# Nanobody variants against a MarR family regulator

The target is a MarR family DNA-binding transcriptional regulator from Streptomycetaceae.

Target sequence: MTDRDPVDAAPQPPSALYNLALLQGELLARHRLSLYDCLILGALDAADGRAVPLVRLTAFLRESATRMASHLKSLEAAGLIERHRRDRDHRRVEVTLTAAGRAAFTDAEKAAQDRLRRGPVP

Starting nanobody, numbered sequentially along its chain: EVQLVESGGGLVQPGRSLTLSCAASGFDFEQFIMGWYRQAPGKQRELVAAIGSTSAAYADSVKGRFTISRDNAKNSIYLQMNSLRPEDTALYYCAALIRSGRGKRYWGQGTQVTVSS

Computed backbone of the complex, before any changes:
């Protein structure tokens, strides 16, 4: 009865998915944003102040309109984005990033950049 | 019990400066985005500036003239307003933007800024 438990083996280098999970944990704890929130905010930030049609967001992020609407409702309630519905054409919903959303995304992007500055995945 | 108390409003002449303050309590101040909104008579409330942990952003109408800052030791945010114009006349609100669960915004009572000759 001298064999050591396999759990005592040397740890493997963290995988890319493990590092992504650690980043999401940091974003949620310090910035109250999931990675998916950051993808939405980042897409809107890349539009440089222009309104982005909802259909372009769903296509870019490969997400259903229903799930995207749920995500946007939460971000809008927190004041990070605004949705604009054209009066007579309910098929046209456009989304803009607020100043608060831009500040939130900039802080989150800095946190992600700081983690990546440590070098590639070990 | 989130509380936000604005101060520093008043009557000023065009081209002058004013600093607004907002003291916050009842939440973990450092973790939340803070903002300044304003509402002019007959208009909808609009976000003019917001600040996260380190980054600030501004509405186009105030860029270059207004500066938001925060002091986490005092649980406070500030809005330095330079080169004031009559169209900056509004009731200014401090806001805490909380992204937990379904998201929520908390508001102060507002402080009046009037820019007039």

Every structure and binding effect here comes from computation, and none has been measured in an experiment.

## CDR3 and its neighbours

We begin with L97F in the nanobody's CDR3, and predicted binding is essentially unchanged. L97 only grazes the target's A78 and A100. The larger phenylalanine rests against target G79 and A100, and the binder's R99 gains a hydrogen bond to the backbone of target R32. There seems to be room for a ring, but the added contact brings no clear benefit, so the starting sequence remains our working design.

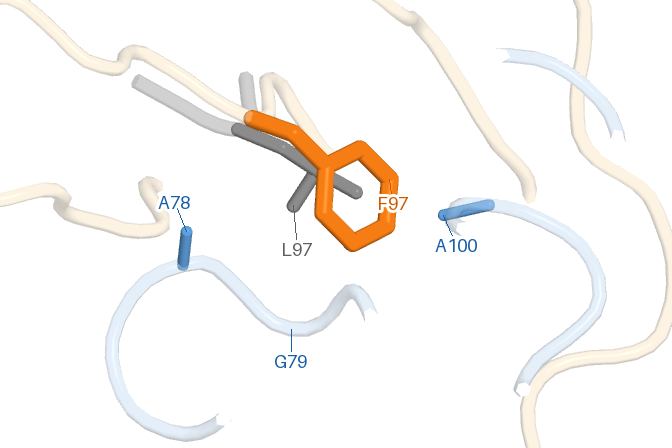
L97F beside target A78, G79 and A100, with the old side chain in gray, the new one in orange and target residues in blue. These views use one predicted model apiece and draw its polar contacts as dashes; some don't hold up in repeat predictions, and the text doesn't count them.

One position along, I98R makes a much poorer predicted binder. The isoleucine has just a light contact with target A78, and the variant cannot be placed on the target reliably, so we have no new contacts to inspect. Perhaps I98 supports the shape of the loop in a way that a long, charged side chain cannot. We keep it.

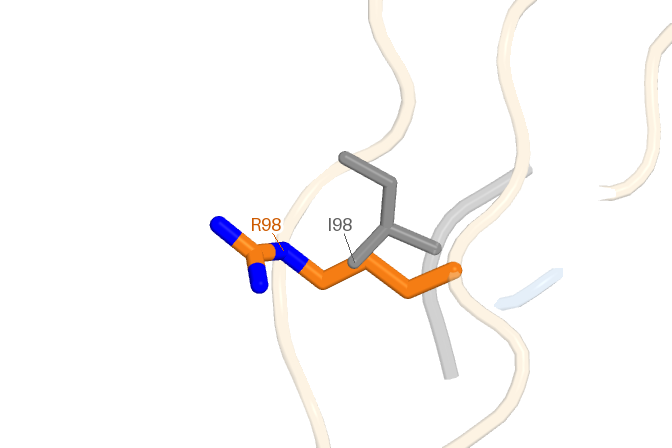
I98R laid onto the working design's pose, with no target residue close enough to be drawn.

Now take Q31A in CDR1 together with R105Y in CDR3. Predicted affinity is far lower. In the working design, Q31 brushes the target's A29, R30 and R32, while R105 lies against its A78 and G79. The variant has no dependable bound model. Either trimming the glutamine or replacing a flexible cation with a stiff ring could be responsible, and we take neither forward.

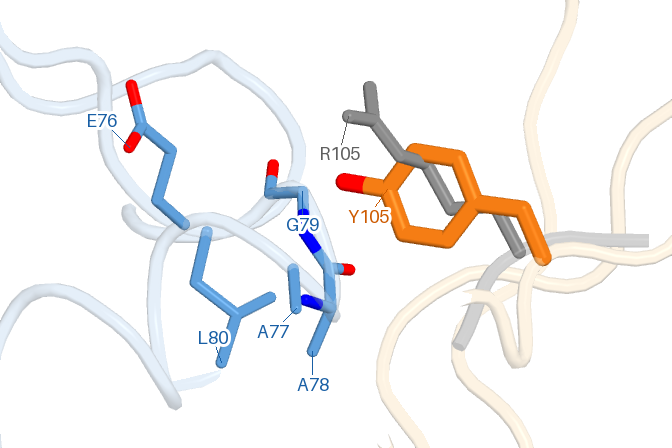
R105Y laid onto the working design's pose, near target E76, A77, A78, G79 and L80.

## The base of CDR2

For the pair A50G and I51V, the predicted effect is strongly negative. The binder's A50 sits against target A99 and A100, and I51 just reaches target A103. Each substitution removes a single carbon, yet no convincing complex emerges. A looser fit against this alanine-rich helix, or a less firmly supported CDR2, might explain it, though we cannot separate the two changes. Both original residues stay.

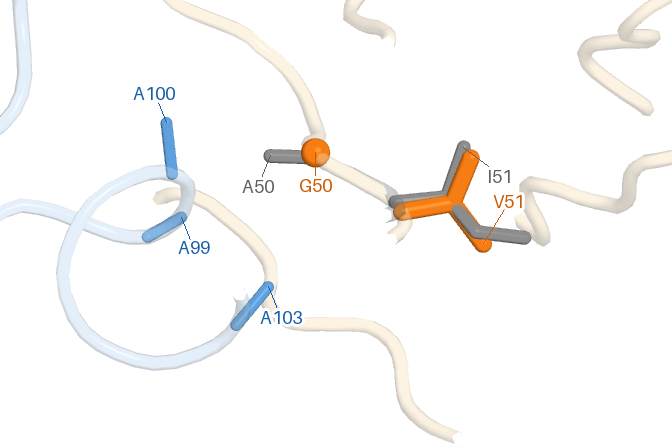
A50G and I51V with target A99, A100 and A103.

## The tip of CDR3

With R102G, predicted binding is improved. The binder's arginine only skims target S74 and A77, whereas the glycine makes a backbone hydrogen bond to S74. The binder's R99 also picks up a hydrogen bond to the backbone of target R32. A reasonable reading is that shedding a bulky, little-used side chain lets the loop settle against the helix. R102G enters the working design.

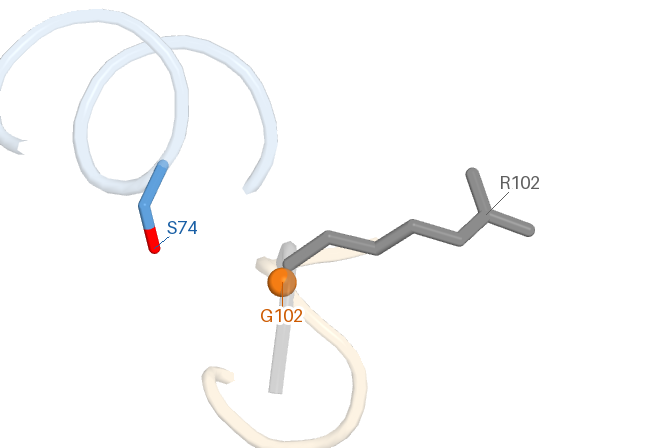
R102G next to target S74.

On that background, S100E gives a better predicted binder. The serine has no lasting contact with the target, but glutamate lies along target R32 and forms a salt bridge with it. The neighbours adjust too. Binder Q31 gains a hydrogen bond to R32, and binder R99 leaves target R32 and A78 to rest against L33 and D37. The new pairing of opposite charges is the likeliest source of the gain, and we carry E100 forward.

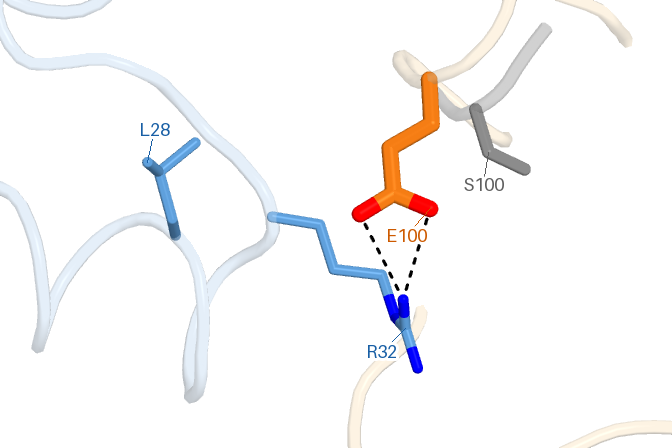
S100E with target L28 and R32.

## CDR2 along the target helix

Back in CDR2, A57V sharply reduces predicted binding. The alanine touches target A99, and with valine there is no trustworthy bound structure. Valine branches right beside the backbone, which may be awkward where the binder runs so close to a helix. A57 stays.

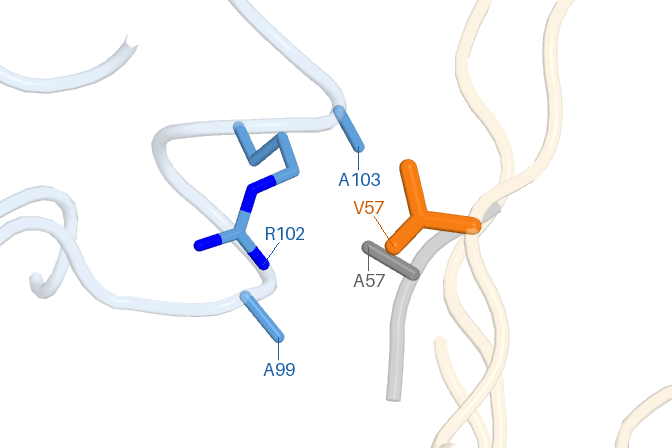
A57V facing target A99, R102 and A103.

Next comes S55M, for which predicted affinity is much lower. This serine contacts target T106 and hydrogen-bonds to target D107 through both backbone and side chain. The variant's binding geometry is uncertain, but methionine has no hydroxyl to offer the aspartate and needs considerably more room. Either could account for the loss, and we retain the serine.

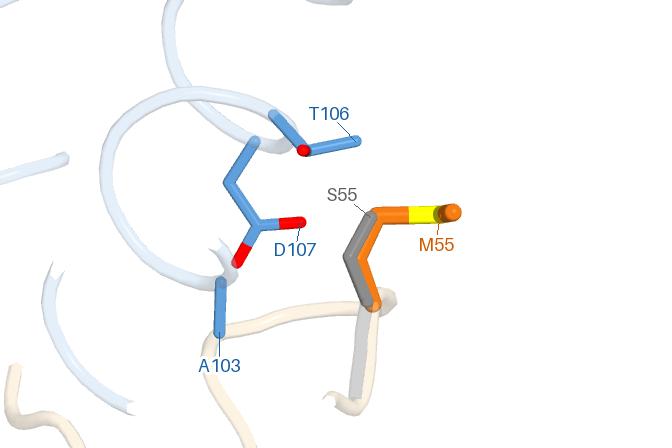
S55M with target A103, T106 and D107.

G52Y has a large negative predicted effect. The glycine lies just within reach of target A103 and D107, and the tyrosine variant finds no reliable placement. An aromatic ring here would plausibly hold CDR2 away from the helix and disrupt the hydrogen bonds that binder residues 53 to 55 make to D107. The working design keeps G52.

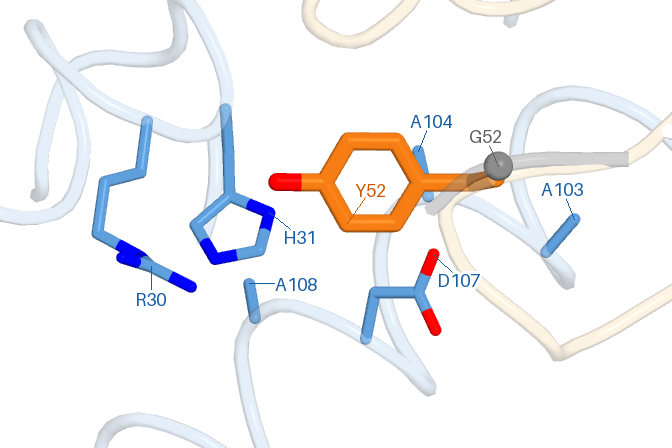
G52Y laid onto the working design's pose, among target R30, H31, A103, A104, D107 and A108.

## Charges in CDR3 and CDR1

Turning to CDR3, K104L is a far poorer predicted binder. The lysine makes only glancing contact with target A77 and A78, and the variant yields no credible complex. Those contacts do not explain so large a loss. We leave K104 in place.

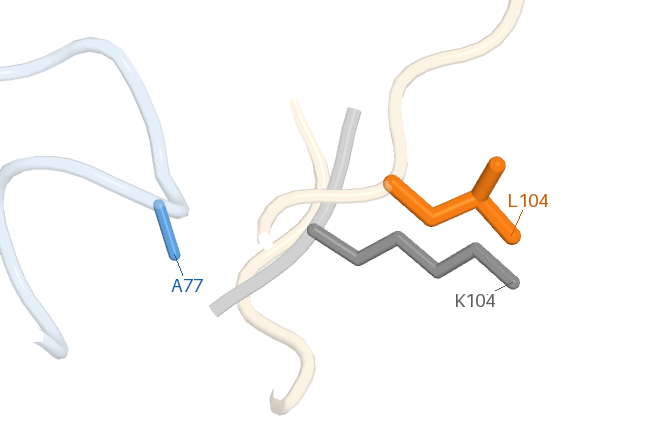
K104L near target A77.

What about R105K? Predicted affinity is about the same. The arginine lies over target A78 and G79 and donates a hydrogen bond to the backbone of A77. Lysine keeps only the A78 contact, and binder R99 stops resting against target D37. Another long, positive side chain therefore seems adequate even without that hydrogen bond. With nothing gained, R105 remains.

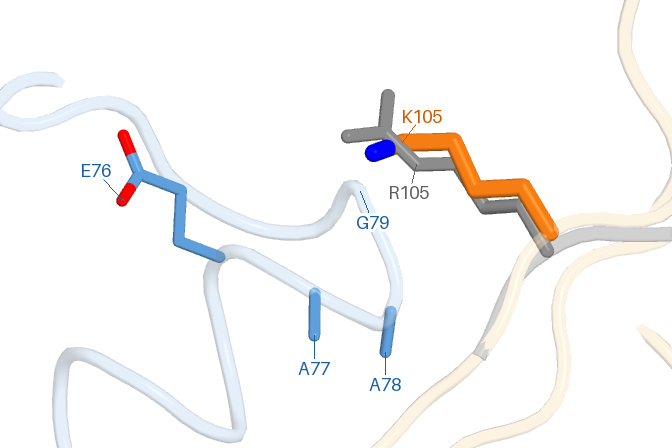
R105K alongside target E76, A77, A78 and G79.

E100D shortens the binder's acidic side chain by one carbon, and predicted binding is reduced. Aspartate preserves the salt bridge to target R32 but no longer lies along the arginine. Binder R99 moves back toward target R32 and A78, giving up its close fit with L33 and D37. Since the charge is the same, the extra reach of glutamate appears to matter, and we keep E100.

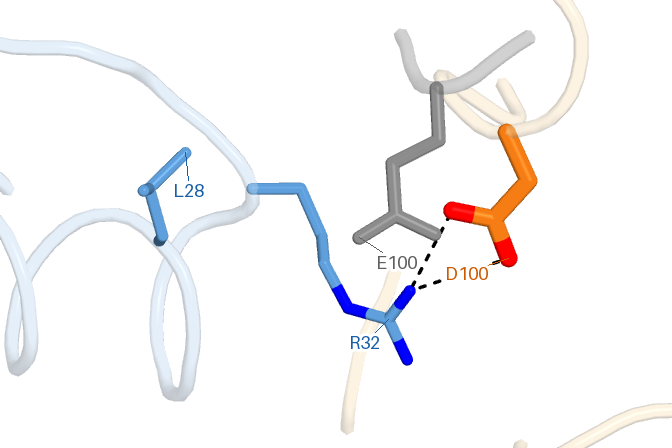
E100D with target L28 and R32.

In CDR1, F32R lowers predicted affinity. The binder's phenylalanine has no persistent target contact, while the new arginine comes close to the target's own R32. Binder R99 also shifts, gaining contact with target R32 and A78 and losing its packing against D37. Repulsion between the two positive side chains at position 32 is the natural suspect. F32 stays.

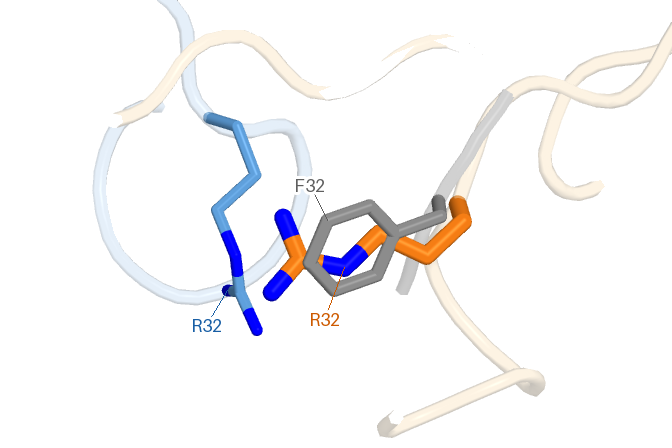
The binder's F32R beside the target's R32.

## Across the three loops

The next variant combines S53G in CDR2 with R99V in CDR3, and predicted affinity is higher. Position 53 loses its side-chain hydrogen bond to target D107 but keeps the backbone one. At position 99, arginine contacts target L33, D37, S74 and L75, with a salt bridge to D37 and a hydrogen bond to S74. Valine gives up both polar interactions and nestles among L33, S74, L75, A78 and L80. The binder's I33 now reaches target L80 as well.

This patch is mostly hydrophobic, so a compact nonpolar residue may suit it better than a charged group that must shed water to enter. Glycine might also help CDR2 settle. Neither substitution is tested alone, so the credit belongs to the pair, and both join the working design.

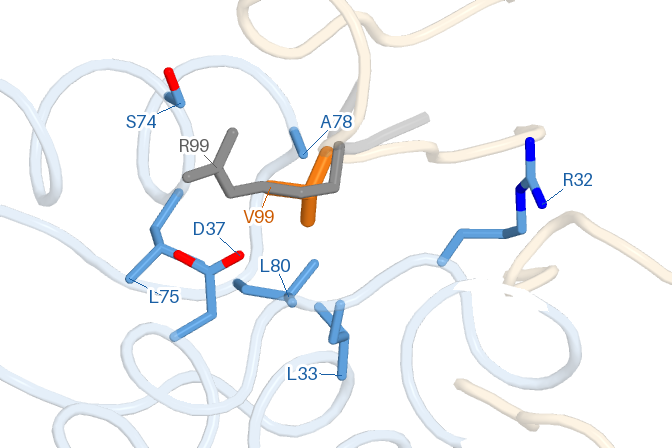
R99V amid target R32, L33, D37, S74, L75, A78 and L80.

With A57L, the predicted effect is negative. Alanine touches only target A99, whereas leucine extends across A99, R102 and A103, and binder L97 gains contact with target L80. Notice that more contact need not mean a better fit. Taken with the valine result, this suggests that extra bulk at position 57 disturbs how CDR2 sits on the helix. We stay with alanine.

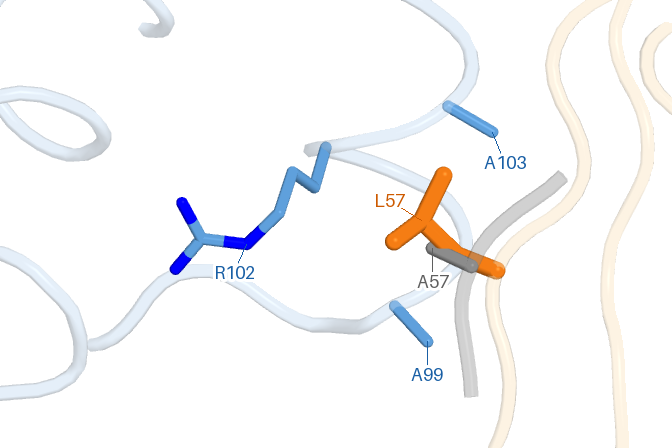
A57L facing target A99, R102 and A103.

In CDR3, G103L greatly reduces predicted binding. The glycine lightly touches target S74, A77 and A78, and the leucine variant cannot be positioned with any certainty. There may be no space for a side chain, or the loop may need a backbone turn that glycine makes easily. G103 is retained.

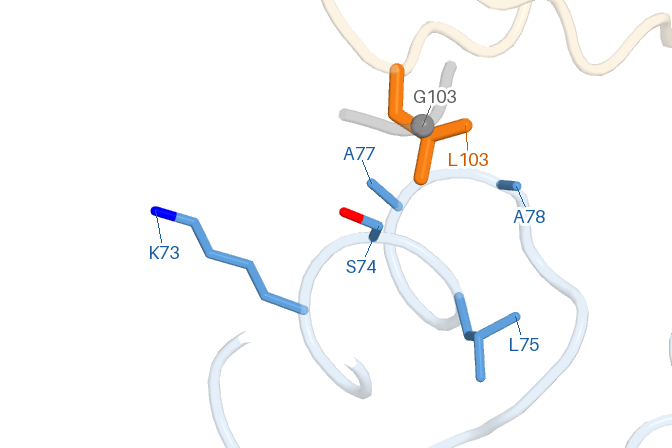
G103L laid onto the working design's pose, by target K73, S74, L75, A77 and A78.

Q31S in CDR1 is roughly neutral in its predicted effect. Glutamine rests against target R32. Serine keeps that contact and adds a hydrogen bond, while binder D28 forms a salt bridge to the same arginine. These additions may be offset by competition from water, and the working design keeps Q31.

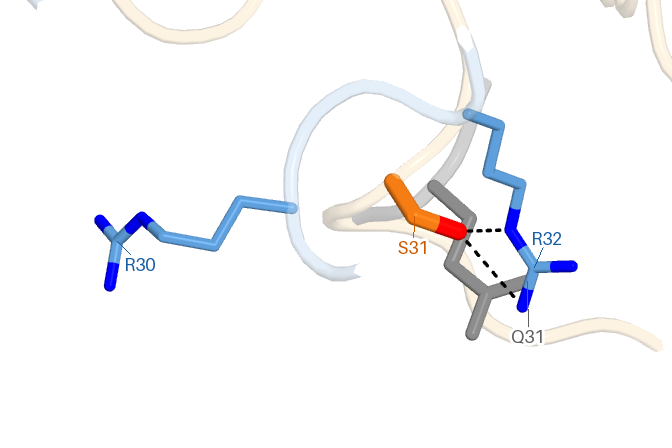
Q31S with target R30 and R32.

T54E in CDR2 leaves predicted binding about where it is. Threonine hydrogen-bonds to target D107 through its backbone and its side chain, and glutamate retains just the backbone bond. The hydroxyl at this position thus looks dispensable, but its replacement offers no advantage, so T54 stays.

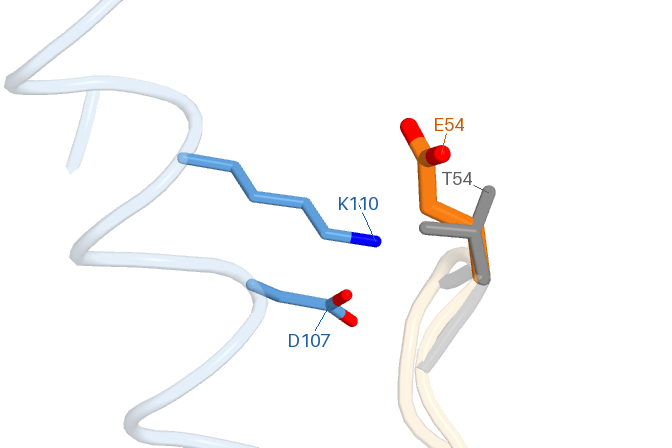
T54E near target D107 and K110.

For R105N in CDR3, predicted affinity is far lower. Arginine spans target A78 and G79 and bonds to the backbone of A77, while the asparagine variant gives no bound model we can rely on. Because lysine is tolerated, we can infer that length, positive charge or both matter here. The earlier loss with tyrosine is compatible with that view, although that variant also carries Q31A. We keep R105.

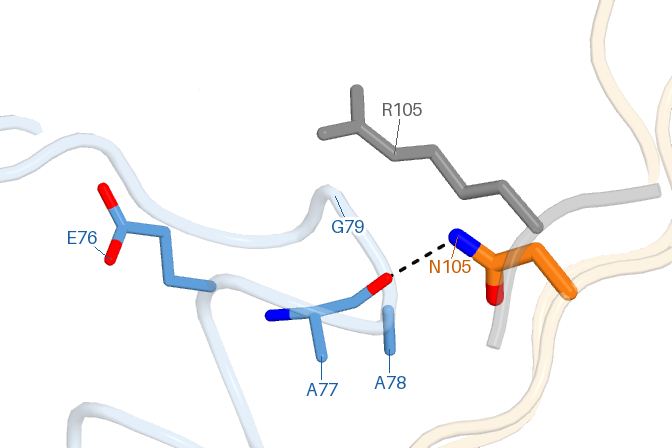
R105N alongside target E76, A77, A78 and G79.

## The interface as a whole

The best design in the series carries S53G, R99V, S100E and R102G. It is a far better predicted binder than the starting nanobody, and its interface is modelled with confidence.

Final sequence: EVQLVESGGGLVQPGRSLTLSCAASGFDFEQFIMGWYRQAPGKQRELVAAIGGTSAAYADSVKGRFTISRDNAKNSIYLQMNSLRPEDTALYYCAALIVEGGGKRYWGQGTQVTVSS

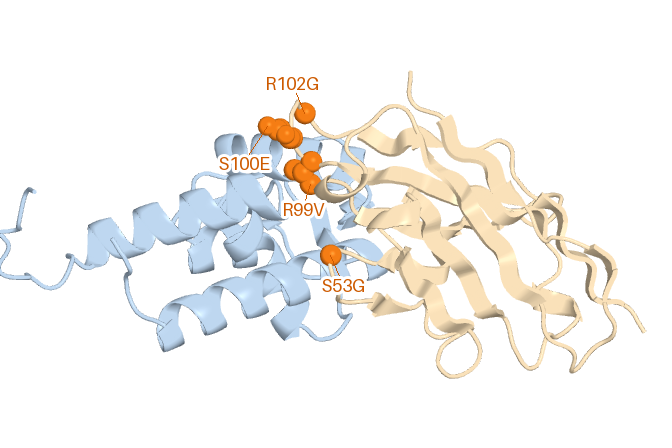
The whole final complex, with the target in pale blue, the binder in pale orange and the side chains that differ from the start as orange spheres.

So what does this target want? Along its helix from A99 to K110, the predictions favor a close approach by small binder residues: alanine at 50 and 57, glycine at 52 and serine at 55. The backbones of binder residues 53 to 55 hydrogen-bond to target D107, and the S55 side chain bonds to both D107 and K110. The binder's I33 and L47 add nonpolar contacts with the alanines of that helix.

In CDR3, the predictions favor valine at 99, tested only alongside G53, in the hydrophobic patch around target L33, L75, A78 and L80. They also favor glutamate at 100 to reach target R32, glycines at 102 and 103, and a long cationic side chain at 105 beside target A78.

They argue against adding bulk at binder positions 52, 55, 57 or 103, shortening E100, and placing a positive charge at binder position 32 next to the target's R32. The binder's I98 and K104 are also best left alone: both touch the target only lightly, yet the one replacement tried at each greatly lowers predicted affinity.